The target is a DUF2922 domain-containing protein from Peptostreptococcus.

Target sequence: MNNKILLMRFKKEDNKAFSISIKAPRANVTEEEIKNVMDYIVDNSLIIPGGVAIVEAIDARLTSTTTEKIDLILE

Starting nanobody (VHH), numbered sequentially along the chain: EVQLVESGGGLVQPGRSLTLSCAASGFTVSDYIMGWYRQAPGKQRELVAAILIFGPLYADSVKGRFTISRDNAKNSIYLQMNSLRPEDTALYYCAAHDYERTEPAYWGQGTQVTVSS

A model of the two together, with the target as the first chain:
Amino acid sequence: MNNKILLMRFKKEDNKAFSISIKAPRANVTEEEIKNVMDYIVDNSLIIPGGVAIVEAIDARLTSTTTEKIDLILE
Amino acid sequence: EVQLVESGGGLVQPGRSLTLSCAASGFTVSDYIMGWYRQAPGKQRELVAAILIFGPLYADSVKGRFTISRDNAKNSIYLQMNSLRPEDTALYYCAAHDYERTEPAYWGQGTQVTVSS
């Protein structure tokens, strides 16, 4: 799987923040797809964290992590 | 007609594993946002895991322990539950969300999971 994390941030009815993290999202995910799903979550209450409704989508970010192995030649 | 039939619940000891299954008919699971919800006595229903169009999401309480998956050939989704705890005790529901329509979600009748010593 890929090493990316999609973070979607929302505001709840109590004015507190809530975030959803997707590990290894589909490789070709688009801004439109992310927006449409975030809008669905808000409009249709897919998740109600701790019994407090999500009322607003704030933003999303896609984070990639790379690790480079350095092959050292030690004398 | 849309139907979701859950199975695989039972009584297990803490630390053990269960696999829940949800067989769908009347629609294709890959066209929907599919999810598992649970409701413990006296509590509100909560999302446990979902397969969004771009990947799975999990409630914080189950991350690292539960895995949602989809088998398109069997038109089914599964919930692998590892390292079960007493607080995972609940009636577990399968749900389908047509995210491109405003129609209500479809729900199964639920399967009971009880984690007790």

Every structure here is a computed model, and every verdict on binding is a prediction drawn from it, not a measurement.

Binder F54, in CDR2, nestles among target L6, M8, I22, V29, I34 and V37, and its backbone hydrogen-bonds to that of target R26. What does the larger ring of F54->W do?

Prediction: Binding is predicted to be weaker. The model cannot place this variant reliably, perhaps because tryptophan crowds the hydrophobic pocket. The starting design remains the template, the best design so far, on which each round builds.

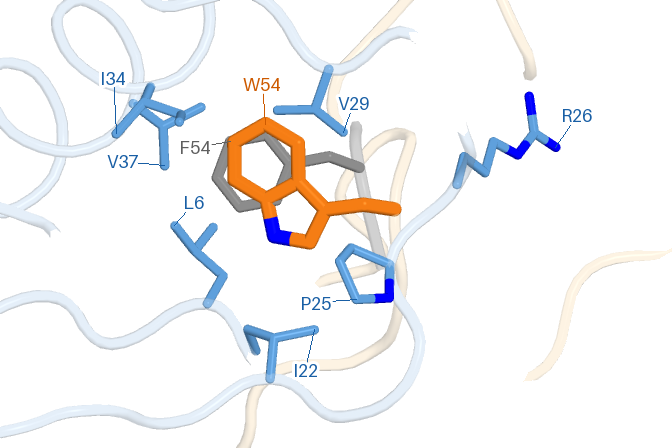
F54->W, with the old side chain in gray, the new one in orange, and target residues including L6, I22, V29 and V37 in blue. Dashes in these pictures mark polar contacts in a single prediction; the description keeps to bonds found in a majority of the models.

How does F54->Y fare, adding just a hydroxyl within the same nonpolar pocket?

Prediction: This substitution is also predicted to impair binding. No dependable pose emerges, and the cost of burying a polar group is a plausible cause.

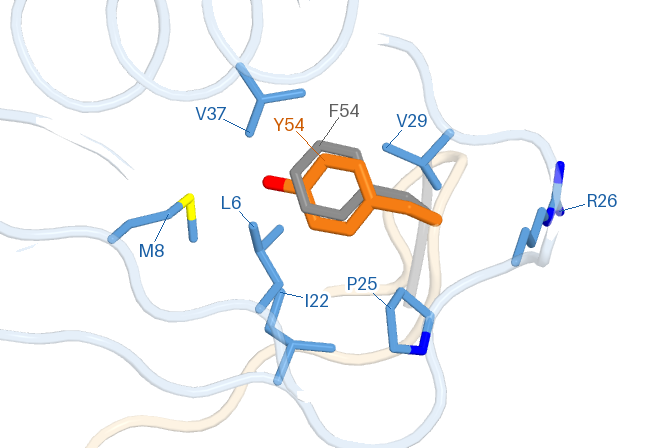
F54->Y among target L6, M8, I22, V29 and V37.

Binder T102, in CDR3, has no lasting contact with the target. What follows from T102->N?

Prediction: Predicted binding is much stronger, and N102 enters the template. It hydrogen-bonds to D43 and N44 on a target helix, probably because its amide reaches farther than threonine's hydroxyl. The backbone of binder E103 also gains a hydrogen bond to target Y40, while binder I33 shifts from target Y40 to V37.

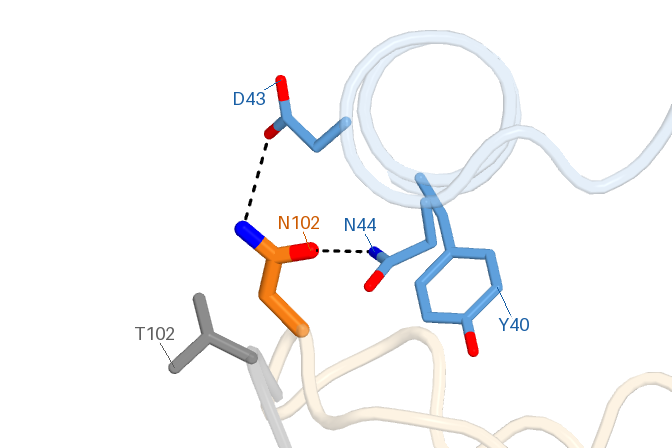
T102->N beside target Y40, D43 and N44, with the old binder laid onto the new pose.

Binder Y99, in CDR3, rests against target V37 and Y40. What happens with Y99->N?

Prediction: The variant is expected to be a far weaker binder, and its placement is uncertain. A small polar amide probably cannot cover this helix face as a ring does.

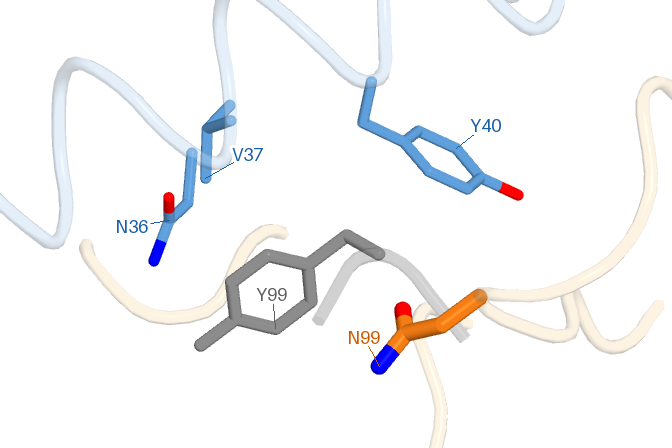
Y99->N near target N36, V37 and Y40.

Back in the pocket lined by target L6, M8 and their neighbors, what is the effect of binder F54->S?

Prediction: Predicted binding is sharply reduced, with no clear docking arrangement. Serine would likely leave most of the pocket empty.

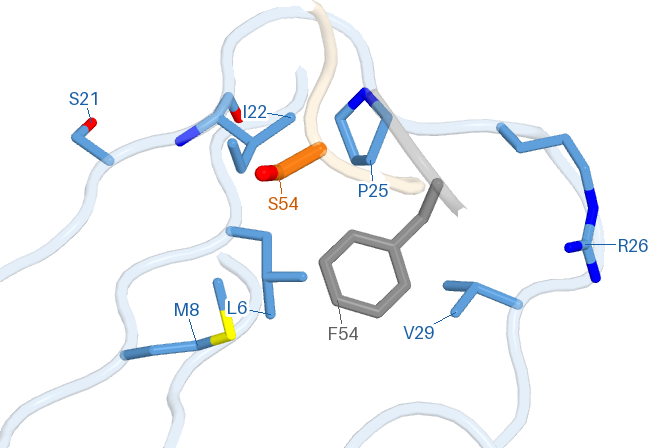
F54->S near target L6, M8, I22 and V29, with the variant laid onto the earlier design's pose.

Binder N102 hydrogen-bonds to target D43 and N44. What if N102->R brings a positive charge here?

Prediction: The substitution is predicted to be harmful. Arginine lies against D43 and forms a salt bridge with it, but the bond to N44 disappears. One charge pair apparently does not make up for an amide that engages both residues.

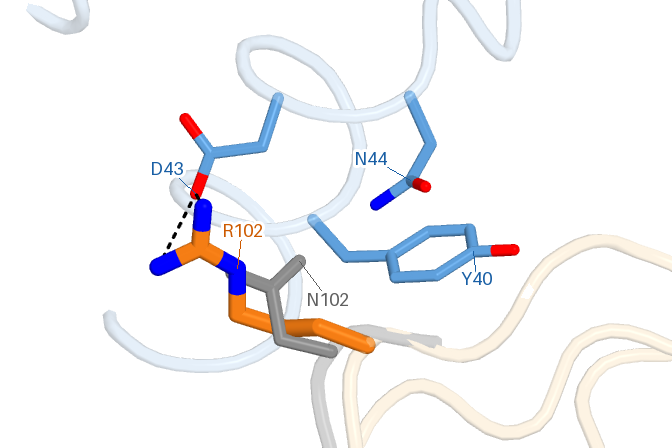
N102->R beside target Y40, D43 and N44.

Binder L52, in CDR2, leans on target V37. Does moving its branch point with L52->I matter?

Prediction: Predicted binding is weaker. Isoleucine touches target I22 in place of V37, suggesting that shape matters here even when size and hydrophobicity are preserved.

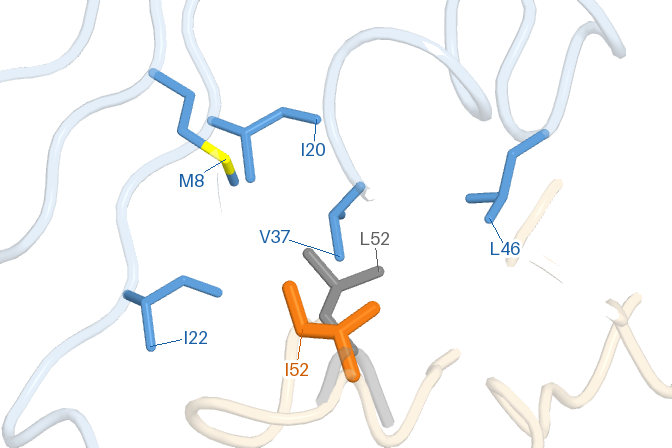
L52->I among target M8, I20, I22, V37 and L46.

Binder F54 fills the target's nonpolar pocket with a flat ring. How does the aliphatic alternative F54->L compare?

Prediction: A much weaker binder is expected, and the model settles on no convincing complex. Hydrophobicity alone seems insufficient for this pocket.

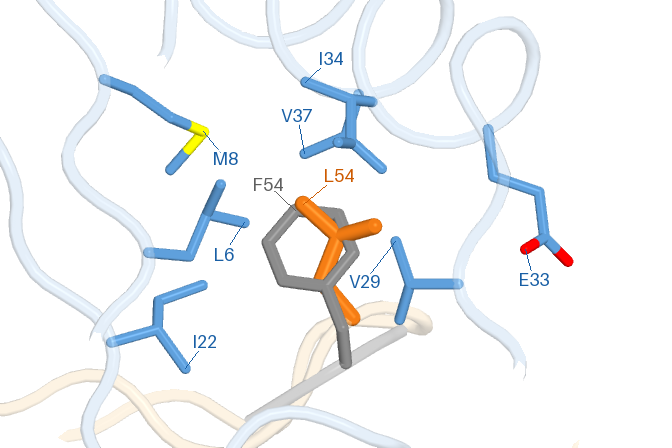
F54->L among target L6, M8, I22, I34 and V37.

Binder Y99 contacts target V37 and Y40. What comes of removing its hydroxyl with Y99->F?

Prediction: Predicted binding is essentially unchanged, and the template keeps Y99. Phenylalanine still meets Y40, though no longer V37. Set beside the asparagine result, this suggests that the ring matters more than the hydroxyl.

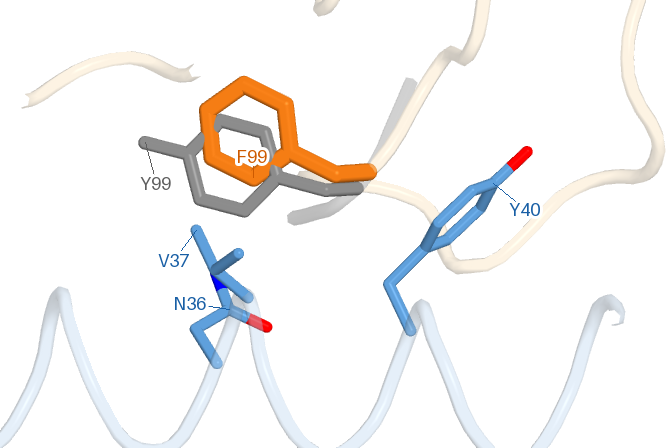
Y99->F near target N36, V37 and Y40.

What does binder F54->I do, putting a beta-branched side chain where the ring meets target L6, M8 and the rest of the pocket?

Prediction: It is predicted to impair binding severely, leaving no trustworthy pose. Like leucine, isoleucine probably lacks the reach and flat surface of phenylalanine.

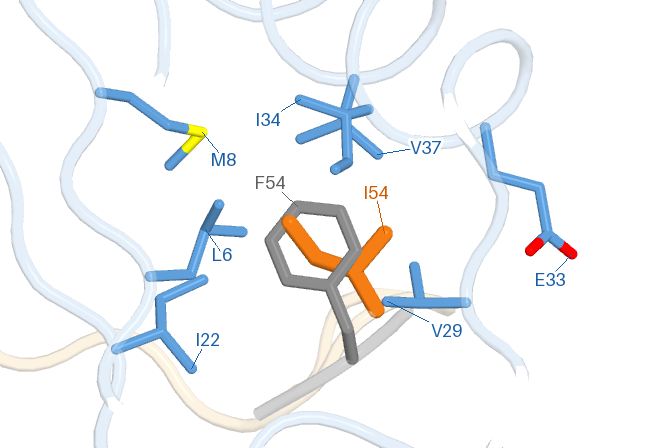
F54->I among target L6, M8, I22, I34 and V37.

Binder H97, in CDR3, hydrogen-bonds to target Y40 and sits against both Y40 and L46. How does H97->W turn out?

Prediction: Predicted binding is far weaker. The modeled complex is too uncertain to read, but the double ring may be too bulky for the space.

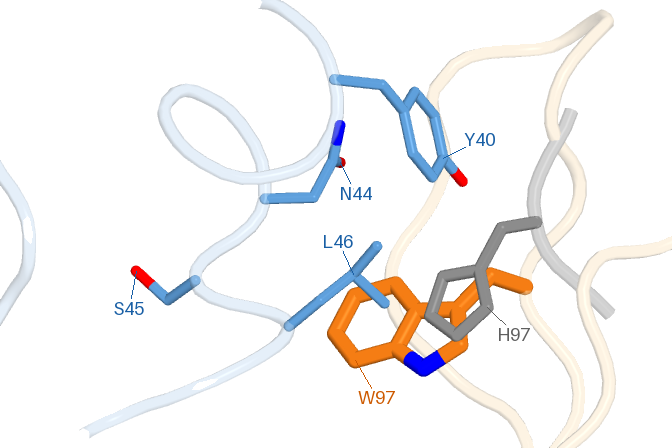
H97->W near target Y40, N44, S45 and L46.

Binder E103, in CDR3, hydrogen-bonds through its backbone to target Y40. Does shortening the side chain with E103->D make a difference?

Prediction: The substitution is predicted to be harmless but brings no clear gain, so E103 stays. Aspartate keeps the same bond, as is reasonable for a main-chain contact.

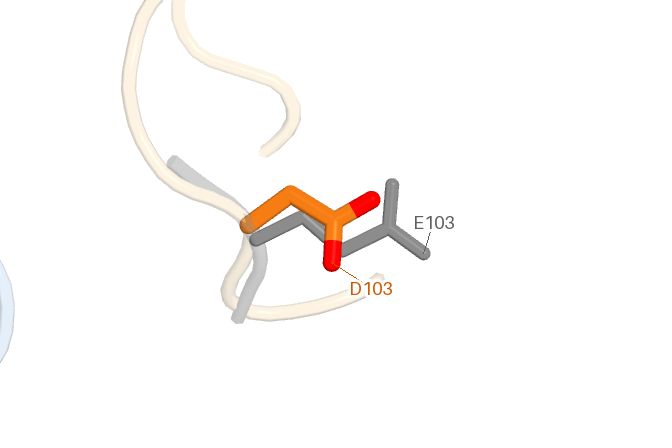
E103->D, with no target residue close enough to be drawn.

Binder I53, in CDR2, touches target V37. What happens when I53->P constrains the backbone?

Prediction: Predicted binding is improved, and P53 joins the template. Proline contacts target E33 and V37, and its backbone hydrogen-bonds to target R26. It may hold the loop in a shape that suits both this bond and the neighboring binder F54.

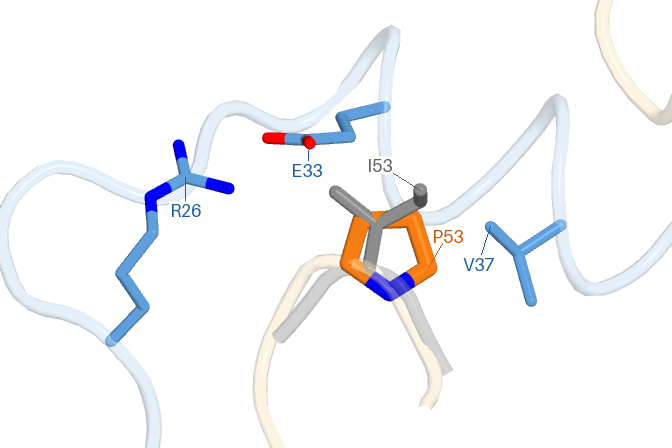
I53->P beside target R26, E33 and V37.

Where the binder's histidine meets target Y40 and L46, what is the effect of H97->D?

Prediction: This is predicted to be very harmful, and the variant finds no well-defined position. Aspartate would offer less packing surface and put a charge beside nonpolar L46, either of which could be costly.

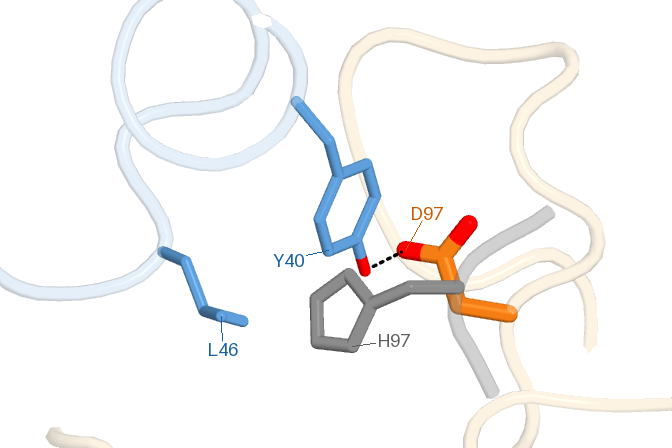
H97->D near target Y40 and L46.

Binder R101, in CDR3, makes no persistent contact with the target. What does reversing its charge with R101->D do?

Prediction: Predicted binding is greatly reduced, and no reliable pose remains. The contacts do not explain this. A change in loop shape or repulsion from acidic target residues is possible.

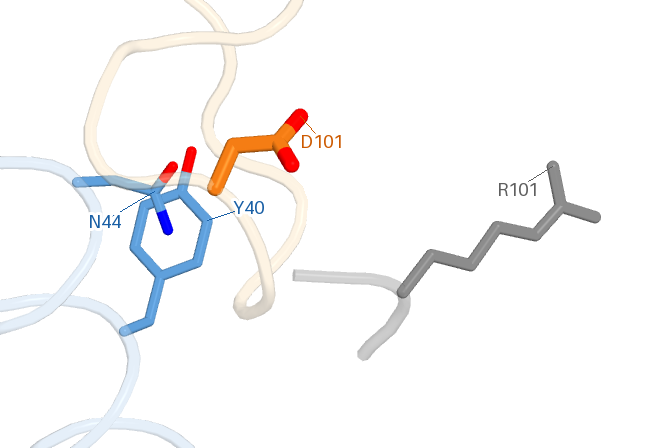
R101->D near target Y40 and N44, with the variant laid onto the earlier design's pose.

Binder N102 links to target D43 and N44 through its amide. How does N102->Y compare?

Prediction: The variant is expected to be a weaker binder. Tyrosine lies against target D39, Y40 and D43 and hydrogen-bonds to D43 and the backbone of D39, while binder F54 picks up target E33. Like arginine, however, it misses N44, which may matter more than the added contacts.

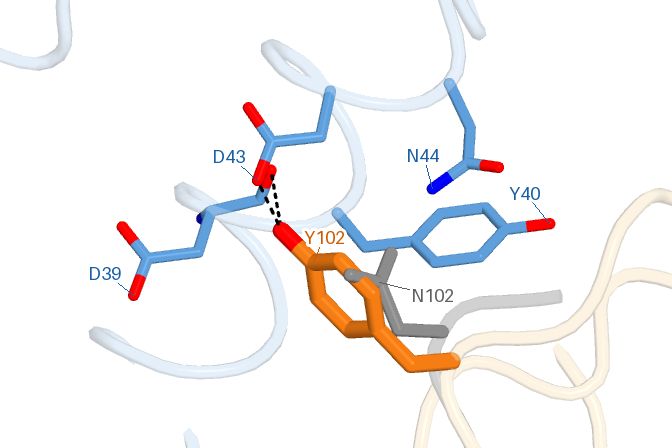
N102->Y beside target D39, Y40, D43 and N44.

Binder P56, in CDR2, only grazes target I22. What results from P56->L?

Prediction: The substitution is predicted to be helpful, and the template takes L56. Leucine also just brushes I22, and binder F54 loses its contact with that residue, so the contacts leave the gain unexplained. Releasing proline's backbone constraint might let the loop settle better.

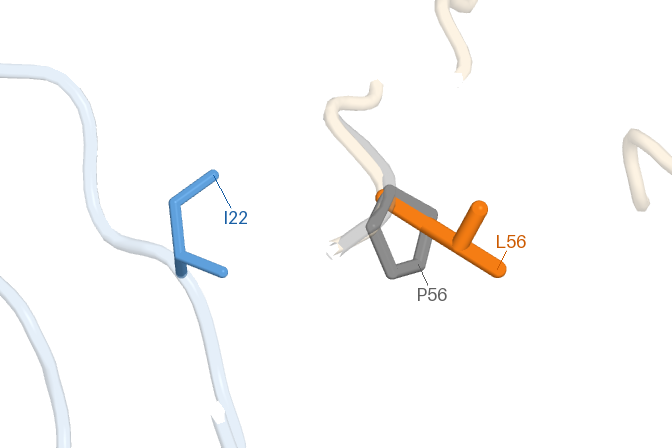
P56->L next to target I22.

Binder G55, in CDR2, makes only glancing contact with target I22. What if G55->N gives it a side chain?

Prediction: Predicted binding is reduced. Asparagine presses on I22 and hydrogen-bonds to the backbone of target K23 and A24, but binder L52 loses its contacts with target I22 and V37. The new polar bonds seem to cost more valuable hydrophobic packing.

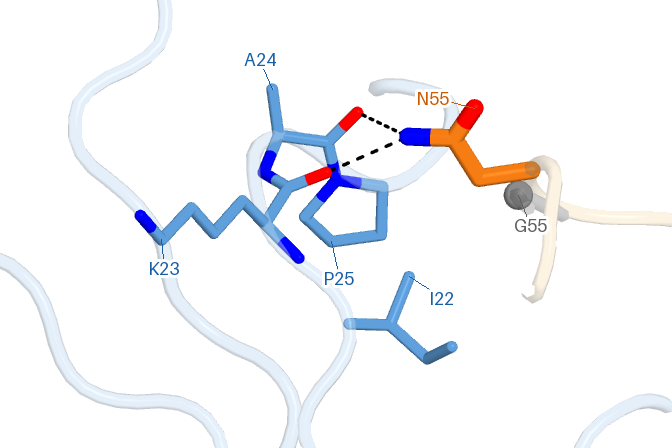
G55->N near target I22, K23, A24 and P25.

Binder H97 combines a hydrogen bond to target Y40 with packing against Y40 and L46. How does the small, neutral side chain of H97->T fare?

Prediction: A far weaker binder is expected. Threonine still touches Y40 but loses both the hydrogen bond and L46. Binder I33 also parts from target L46, while binder L57 gains target I22. With tryptophan and aspartate, this suggests that the site depends on histidine's particular size and bonding geometry.

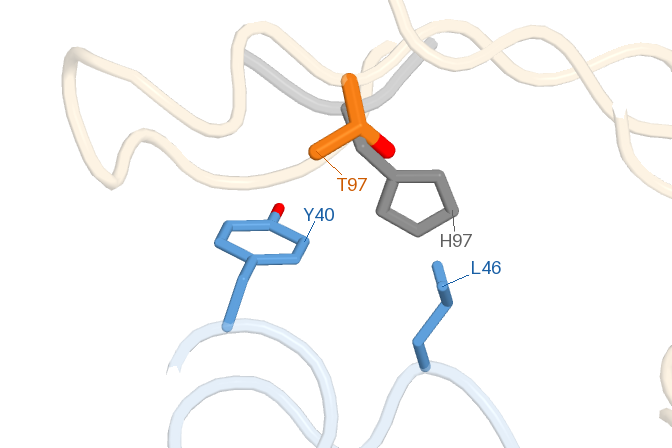
H97->T near target Y40 and L46.

The best design overall carries T102->N + I53->P + P56->L. Its interface is modeled with confidence, and its predicted binding is much stronger than that of the starting nanobody.

Final sequence: EVQLVESGGGLVQPGRSLTLSCAASGFTVSDYIMGWYRQAPGKQRELVAAILPFGLLYADSVKGRFTISRDNAKNSIYLQMNSLRPEDTALYYCAAHDYERNEPAYWGQGTQVTVSS

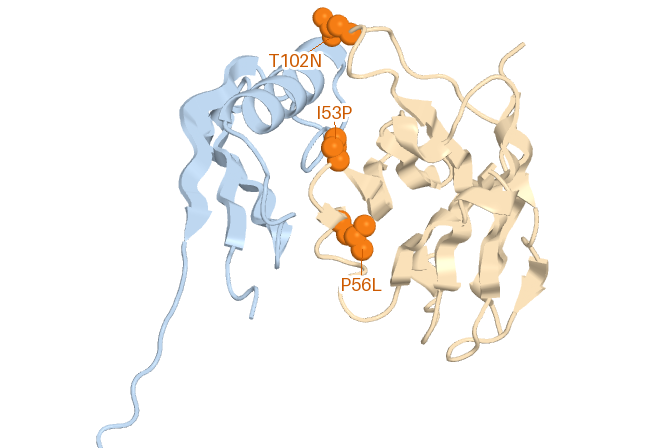
The whole final complex, with the target in pale blue, the binder in pale orange, and the side chains that differ from the start (P53, L56 and N102) as orange spheres.

For this target, the predictions favor a binder that fills the hydrophobic pocket with CDR2 and holds the helix around target Y40 with CDR3. Binder F54 is preferred over every replacement tried, sitting among target L6, M8, V29, I34 and V37 while its backbone bonds to R26. Around it, the favored binder residues are leucine at 52, proline at 53, glycine at 55 and, for less clear reasons, leucine at 56.

In CDR3, the predictions favor histidine at 97 against target Y40 and L46, a tyrosine or phenylalanine ring at 99 on target Y40, and asparagine at 102 to engage both target D43 and N44. Binder position 103 bonds through its backbone and accepts either acidic residue. Further contacts, never varied here, join binder I33 to target V37 and L46, binder Y37 to the backbone of target L46, binder L47 to target I47, and binder L57 to target I20.

On the binder, the predictions argue against larger, polar or aliphatic replacements for F54, isoleucine at 52, asparagine at 55, replacing H97, removing the ring at 99, and reversing the charge of R101. They also caution against judging a substitution by its new contacts alone: at 55 and 102, added bonds accompany weaker predicted binding when existing interactions are lost.